User: The target is lactoylglutathione lyase from Desulfobulbaceae.

Target sequence: MMHPKLHHIALKVRNLERCEQFYAGVLNLPLIQRHRQEDGAIRSVWFDLEGVTLMLERCEKVTENDKTAPASQAAPGWHLLALTIAPGSRAQWREKLRRAGVRITGETAYSMYFSDPENNRLALSHYPECNPGSEERTEQPALHG

Starting minibinder: MEYFEILEELAEEFGVDNLQSVFTYETFQQLQELYDEHKDSLSREALIEAFKEIFEKALKEAQ

Co-folded model of the target and the binder:
């Protein structure tokens, strides 16, 4: 019997326009679709993750995301979305992130960790290929940034 | 990298939780170019003062 497969991931965002700029412009994710309300305002934006959809959905009534620190260290829950990059592209992605004001908060031989404009934790990873010159060949200890 | 250390120090001083949520890409380009151009010739304090001018302008425009 086949196991379940990832179908999509949805993320509620307060500033959909800014988050679209990040996922489309900084991470270069291909746009699938936008959904609009009757007044023409964008309600959701969908990106293609090679057969899996990343859905950004506007969160219009929420003032609650101001009340917690980033959840990576404070509470159990979803911690990370990691996206694949080619090992040879790591330096190019580092520079693109730097130019967009994105701080890399942690690195391993396999991955770079950072946050989107609303503090959702992300990584760009080329696992299982190590970064050239890295000595961390056999462990994957630092999934936390 | 001292660049992000300066950004974070100033973000804390100006009370901004995440600069990505308030600065445009053009603002980040300005800060990056300023740092890259002067990191070897200006003191840390002088870089911080120049960064503050850009912070103040960008935060005013973001409101």
């Amino acid at each position: 019997m086949m196991h379940p497969k990832l179908h999509h991931i949805a993320l509620k965002v307060r500033n959909l326009e800014r988050c679209e700029q990040f996922y489309a412009g900084v991470l270069n994710l291909p746009l699938i679709q936008r959904h609009r309300q009757e007044d023409g305002a964008i309600r959701s934006v969908w990106f293609d993750l090679e057969g899996v959809t990343l859905m950004l959905e506007r969160c219009e009534k929420v003032t609650e995301n101001d009340k917690t620190a980033p959840a990576s260290q404070a509470a159990p829950g979803w911690h990370l979305l990691a996206l694949t990059i080619a090992p040879g592209s790591r330096a190019q992605w580092r520079e693109k992130l730097r130019r967009a004001g994105v701080r890399i908060t942690g690195e391993t031989a396999y991955s770079m960790y950072f946050s989107d404009p609303e503090n959702n934790r992300l990584a760009l990873s080329h696992y299982p290929e190590c970064n050239p010159g890295s000595e961390e060949r056999t462990e994957q200890p630092a999934l936390h940034g | 990298m001292e660049y992000f250390e300066i950004l974070e120090e100033l973000a804390e001083e100006f009370g901004v939780d995440n600069l990505q949520s308030v600065f445009t890409y053009e603002t980040f380009q300005q800060l990056q170019e300023l740092y890259d151009e002067h990191k070897d010739s200006l003191s840390r304090e002088a870089l911080i003062e120049a960064f503050k001018e850009i912070f103040e302008k960008a935060l005013k425009e973001a409101q």

Expert: All structures and binding outcomes here are computational predictions, not measurements.

User: Does p.Tyr25Asp + p.Gln29Glu in the binder help or hurt?

Expert: It hurts predicted binding badly. Binder Tyr25, in helix 2, rests against target Gln21, Val26 and Ala100, while binder Gln29 only grazes target Arg99. The variant has no reliable placement. A short, charged aspartate probably suits that partly nonpolar patch poorly, though either change could be responsible.

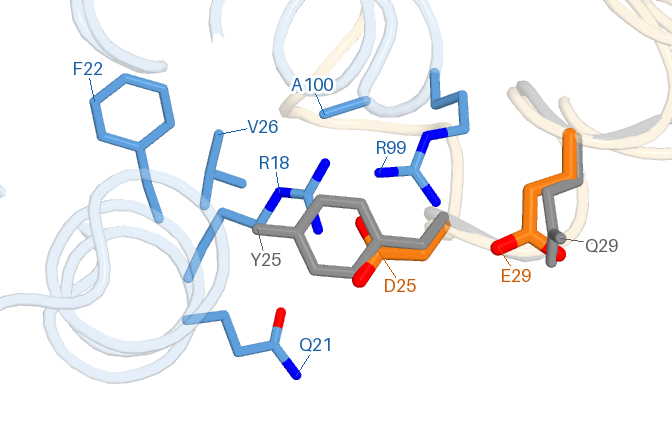
p.Tyr25Asp + p.Gln29Glu overlaid on the baseline pose, with old side chains gray, new ones orange and target residues, including Val26, Arg99 and Ala100, blue. Only one of the repeated predictions is pictured each time, with dashes for its possible hydrogen bonds; the description keeps to bonds found in a majority of the models.

User: Is p.Gln20Arg + p.Tyr25Leu a weaker or stronger partner for the target?

Expert: Much weaker, the prediction suggests. The binder's loop residue Gln20 lies against target Val102 and Pro117, hydrogen-bonds to the backbone of target Ser115, and bonds through its own backbone to target Arg18. Arginine adds length and charge, while leucine removes the ring at 25. With no dependable pose, the cause remains open.

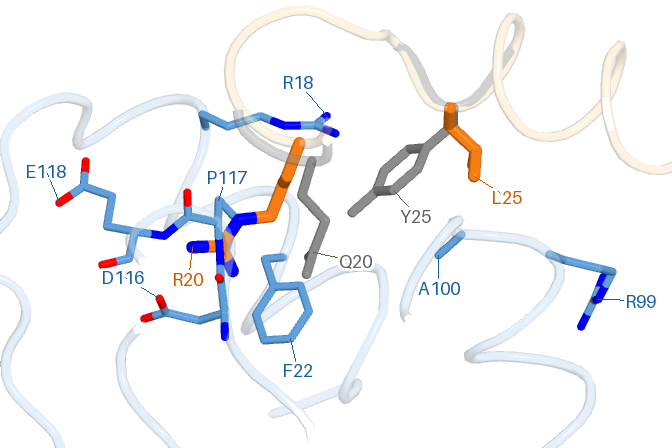
p.Gln20Arg + p.Tyr25Leu overlaid on the baseline pose near target Arg18, Ala100 and Pro117.

User: How's binding affected by p.Gln20Asn + p.Gln29Asp?

Expert: Very negatively, as modelled, with no clear bound arrangement. Asparagine keeps the amide of binder Gln20 but is one carbon shorter, so it may not reach target Ser115. The aspartate at 29 could also contribute.

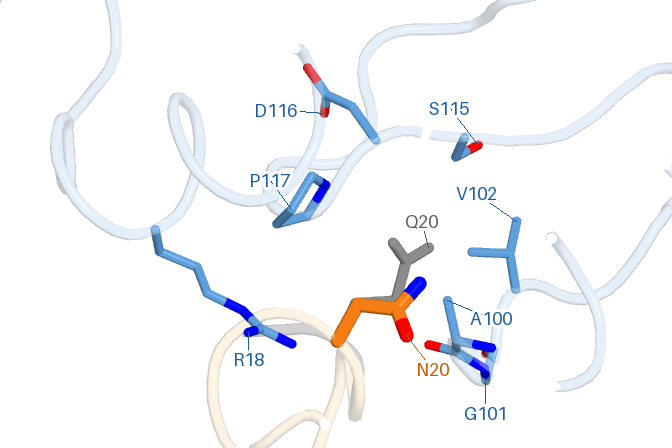
p.Gln20Asn overlaid on the baseline pose near target Val102, Ser115 and Pro117.

User: Might p.Tyr25Val + p.Gln32Lys be expected to bind more poorly?

Expert: Yes, far poorer binding is expected. Binder Gln32 hydrogen-bonds to target Glu95 and leans on target Arg98 and Arg99, which might repel a lysine. Valine also offers less surface than binder Tyr25. Both explanations are inferences, since the variant's placement is uncertain.

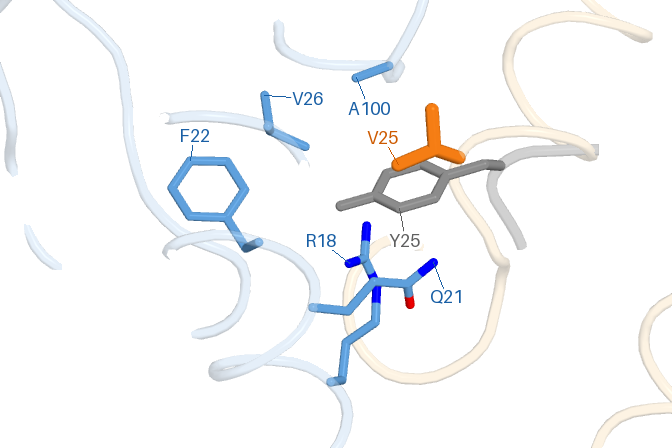
p.Tyr25Val beside target Gln21, Val26 and Ala100.

User: Is p.Glu8Gln + p.Asp17Gln a stronger binder than the baseline?

Expert: No, it is predicted to be weaker. Binder Glu8, in helix 1, forms a salt bridge with target Arg103, whereas binder Asp17 has no lasting contact. No trustworthy pose emerges, but neutralizing Glu8 seems the likelier cost.

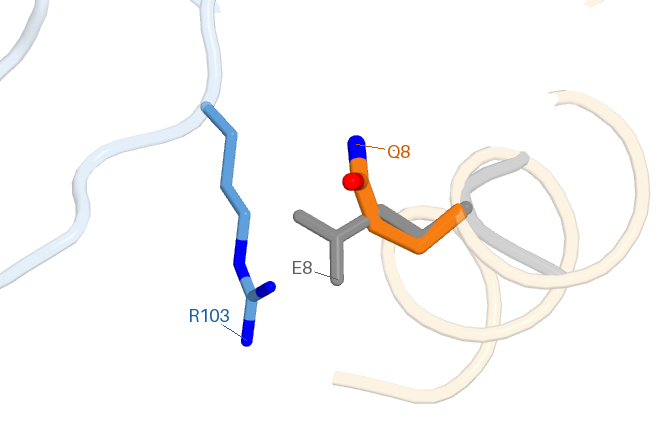
p.Glu8Gln overlaid on the baseline pose near target Arg103.

User: Does p.Glu33Asp help or hurt?

Expert: It helps predicted binding greatly. The change shortens a side chain in binder helix 2 while keeping its negative charge. Neither residue holds a consistent target contact here, so the contacts don't explain the gain. This design becomes the baseline.

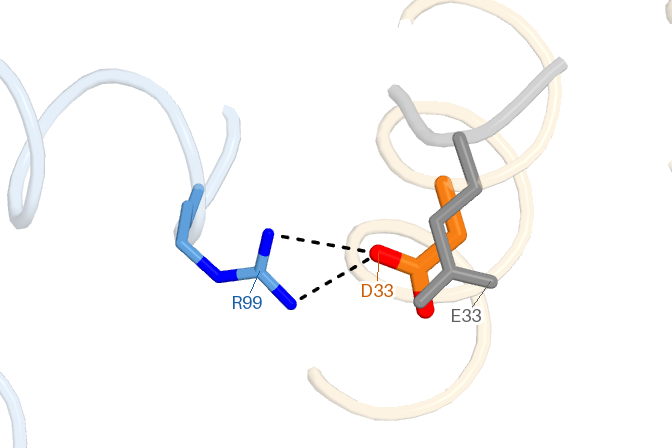
p.Glu33Asp shown with target Arg99.

User: Is p.Phe4Lys + p.Asn18Thr a weaker or stronger partner?

Expert: Much weaker, it appears from the prediction. Binder Phe4, in helix 1, nestles against target Arg98, Gly101, Val102 and Arg103, and binder Asn18 hydrogen-bonds to the backbone of target Pro117. The variant cannot be placed reliably. Lysine would put positive charge between arginines, and threonine may miss the backbone bond.

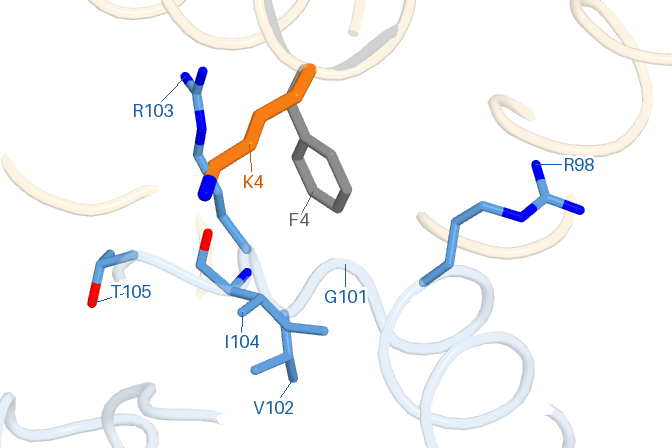
p.Phe4Lys overlaid on the baseline pose near target Arg98, Val102 and Arg103.

User: How's binding affected by p.Phe4Gln + p.Tyr25Leu?

Expert: Predicted binding falls sharply, and no convincing pose remains. The binder gives up both the ring beside target Gly101 and the ring spanning target Arg18, Gln21, Val26 and Ala100. Losing those broad surfaces plausibly matters, though their effects can't be separated.

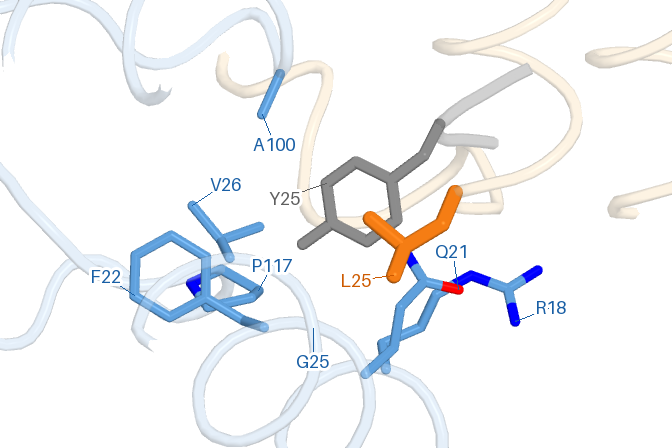
p.Tyr25Leu beside target Arg18, Gln21, Val26 and Ala100.

User: Might p.Gln20Arg alone be expected to bind more poorly?

Expert: Yes, much poorer binding is expected, with no well-defined pose. This isolates binder position 20. Its neutral glutamine apparently fits beside target Ser115 and Pro117 better than a long, positive side chain, which might also be repelled by target Arg18.

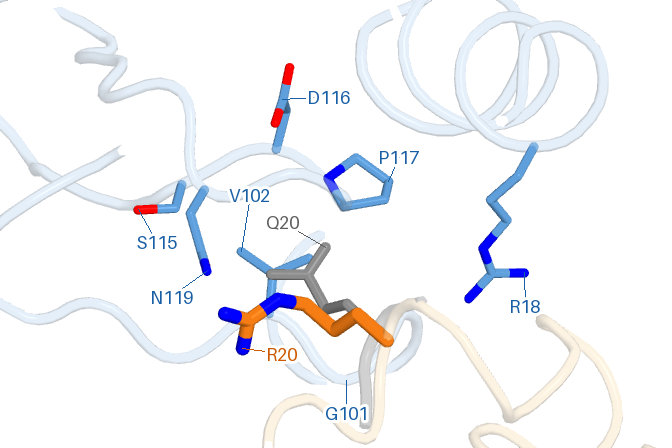
p.Gln20Arg overlaid on the baseline pose near target Arg18, Ser115 and Pro117.

User: Is p.Glu5Lys + p.Phe23Gln a stronger binder than the baseline?

Expert: No, it is modelled as far weaker, and its placement is unresolved. Binder Glu5 just brushes target Arg103, where lysine could be unwelcome. Binder Phe23 bonds to target Arg18 through its backbone, which glutamine retains, so any role for the ring may lie in shaping the binder's loop.

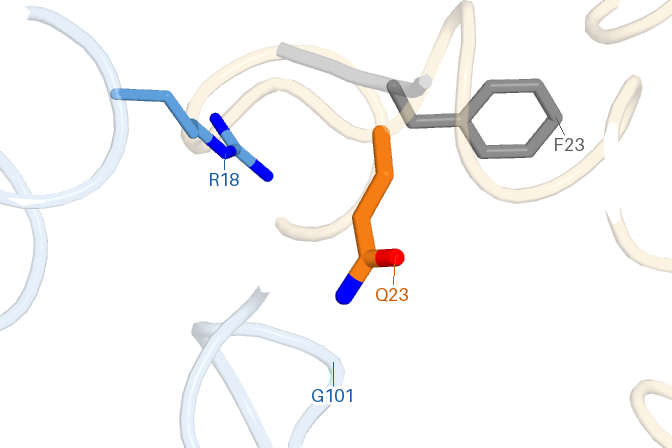
p.Phe23Gln overlaid on the baseline pose near target Arg18 and Gly101.

User: Does p.Ser21Ala + p.Gln29Glu help or hurt?

Expert: It helps, by prediction. Where binder Gln29 hardly reaches target Arg99, Glu29 lies against it and forms a salt bridge, and binder Asp36 gains a bridge to the same arginine. Binder Ala21, like the serine, makes only glancing contact. Charge pairing is a plausible explanation, though neither change is isolated. Both join Asp33 in the baseline.

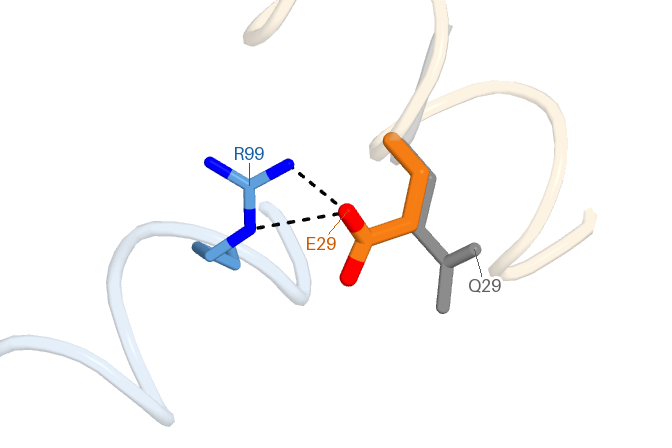
p.Gln29Glu beside target Arg99.

User: Is p.Phe4Asp + p.Ala21Met a weaker or stronger partner?

Expert: Far weaker, as computed. Binder Asp4 keeps contact with target Arg103 but loses Arg98, Gly101 and Val102. Binder Met21 settles against target Asn15, Arg18 and Pro117, while binder Gln20 trades its bond to target Ser115 for the backbones of Ala100 and Gly101. The missing ring, the shifted glutamine or both may be costly.

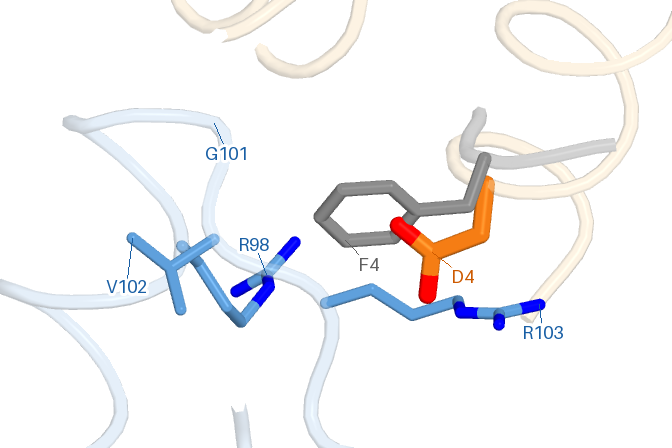
p.Phe4Asp beside target Arg98, Gly101, Val102 and Arg103.

User: How's binding affected by p.Phe4His + p.Gln32Ala?

Expert: Positively, in the prediction. Binder His4 keeps a flat ring against target Arg98, Gly101 and Arg103, giving up Val102. Binder Ala32 still touches target Arg99 but loses the glutamine's hydrogen bond and packing with Arg98. Meanwhile, binder Tyr3 and Gln20 pick up target Arg98 and Val102 respectively. That repacking may outweigh binder Asp36 now sitting near the similarly charged target Glu95. Both changes enter the baseline, with their separate contributions unknown.

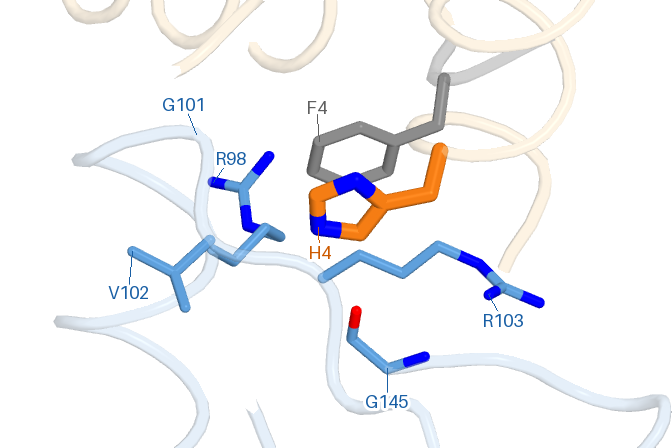
p.Phe4His beside target Arg98, Gly101, Val102 and Arg103.

User: Might p.Gln20Tyr + p.Tyr25Glu be expected to bind more poorly?

Expert: Yes, a large loss is expected, and the bound geometry is uncertain. A bulky ring replaces the amide beside target Ser115, and a charge replaces the ring over target Val26 and Ala100. Either could spoil the fit.

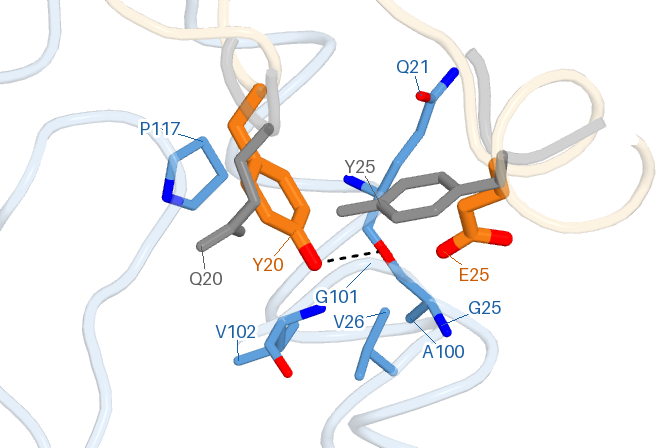
p.Gln20Tyr + p.Tyr25Glu near target Val26, Ala100, Val102 and Pro117.

User: Is p.Asn18Gly + p.Glu29Asp a stronger binder than the baseline?

Expert: No, its computed binding is weaker. Binder Asp29 forms a salt bridge with target Arg99, which Glu29 only skims in this baseline. However, binder Gly18 loses the bond to target Pro117, and binder Gln20 leaves target Val102 and Ser115 for the backbones of Ala100 and Gly101. Glycine's flexibility may unsettle the loop.

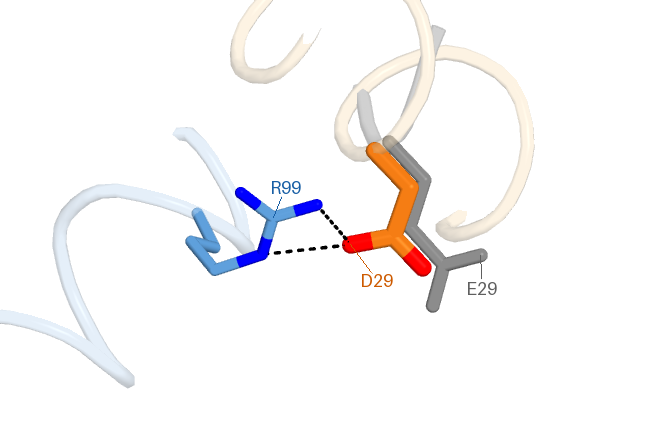
p.Glu29Asp beside target Arg99.

User: Does p.Met1Gln + p.Glu29Asp help or hurt?

Expert: Neither; predicted binding is about the same, and the baseline stays. Binder position 1 has no persistent contact before or after, and Asp29 again bridges to target Arg99. Either acid thus seems acceptable at 29, which points toward Gly18 as the previous design's problem.

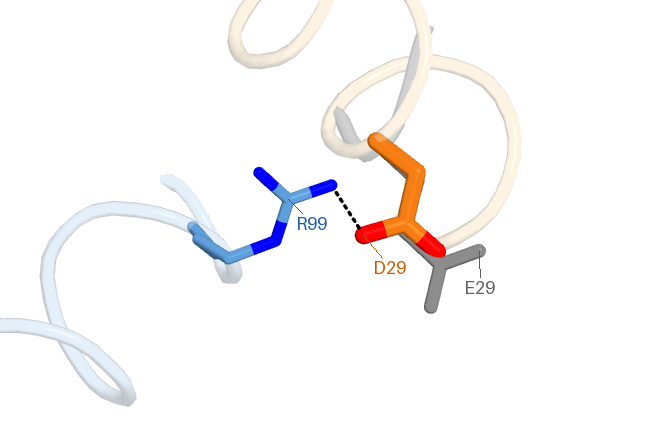
p.Glu29Asp shown with target Arg99.

User: Is p.Glu5Asp + p.Gln20Arg a weaker or stronger partner?

Expert: Much weaker, according to the prediction. Binder Arg20 keeps the bond to target Ser115 and lies against Gly101, Val102, Asp116 and Pro117, but binder positions 20 and 25 both lose target Arg18. There are gains too: binder Ala21 bonds to that arginine, and binder Met1, His4 and, faintly, Asp5 reach target Arg98, Val102 and Arg103 respectively. These mixed contacts don't explain so large a drop, but it matches the result for Arg20 alone.

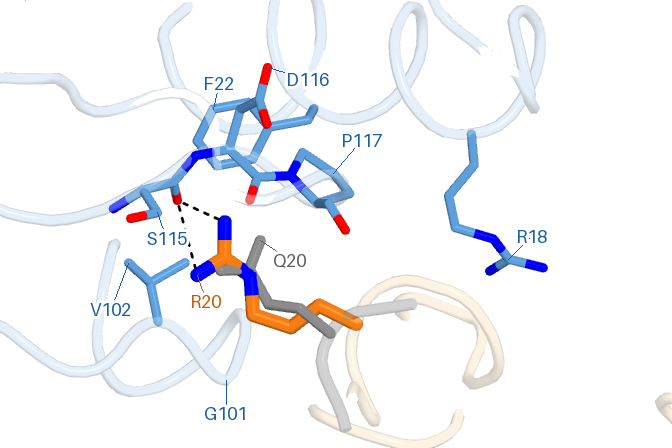
p.Gln20Arg near target Arg18, Val102, Ser115 and Pro117.

User: How's binding affected by p.Asp33Gln + p.Asp36Gln?

Expert: Very negatively, as modelled. In this baseline, binder Asp33 forms a salt bridge with target Arg99, and binder Asp36 with both Arg98 and Arg99. Gln33 scarcely meets the target and Gln36 has no stable contact. Binder Tyr3, Glu8 and Tyr25 also lose packing against target arginines, although binder His4 gains a bond to the backbone of target Arg98. The lost attraction probably outweighs any relief from repulsion by target Glu95.

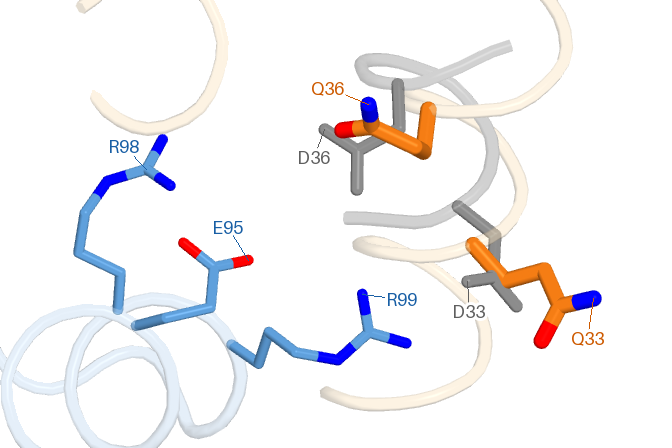
p.Asp33Gln + p.Asp36Gln near target Glu95, Arg98 and Arg99.

User: Which design is best overall, and what does this target want?

Expert: The best carries p.Phe4His + p.Ser21Ala + p.Gln29Glu + p.Gln32Ala + p.Glu33Asp. It is predicted to bind far better than the start, with a confidently modelled interface.

Final sequence: MEYHEILEELAEEFGVDNLQAVFTYETFEQLADLYDEHKDSLSREALIEAFKEIFEKALKEAQ

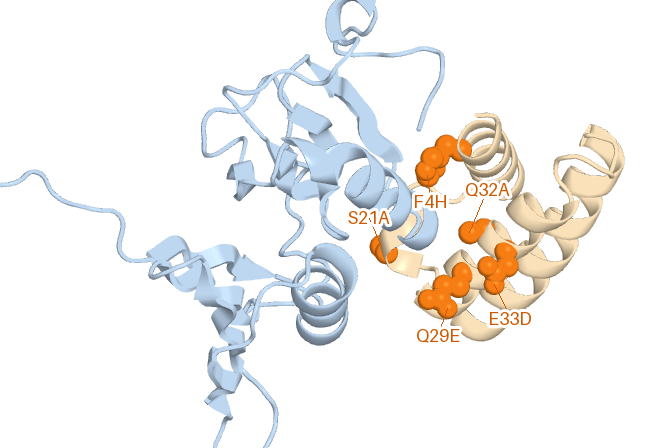
The whole final complex, with the target pale blue, the binder pale orange and side chains that differ from the start as orange spheres.

The predictions favor acidic binder residues facing the target's arginines: Glu8 at Arg103, and Asp33 and Asp36 around Arg98 and Arg99, with either acid tolerated at 29. They also favor rings, with histidine or phenylalanine at binder position 4 and Tyr25 over target Val26 and Ala100. Binder Tyr3 and Phe28 add packing, though neither is varied, and a small alanine suffices at 32. In the binder's loop, they favor Asn18 and Gln20, neutral amides that bond to the target's backbone, along with Phe23, whose backbone meets target Arg18.

The clearest thing to avoid is arginine at binder position 20. The predictions also disfavor designs that otherwise resize Gln20, remove the rings at 4, 23 or 25, replace Asn18, neutralize the interface acids or put lysine near the target's arginines, though those lessons rest on paired changes.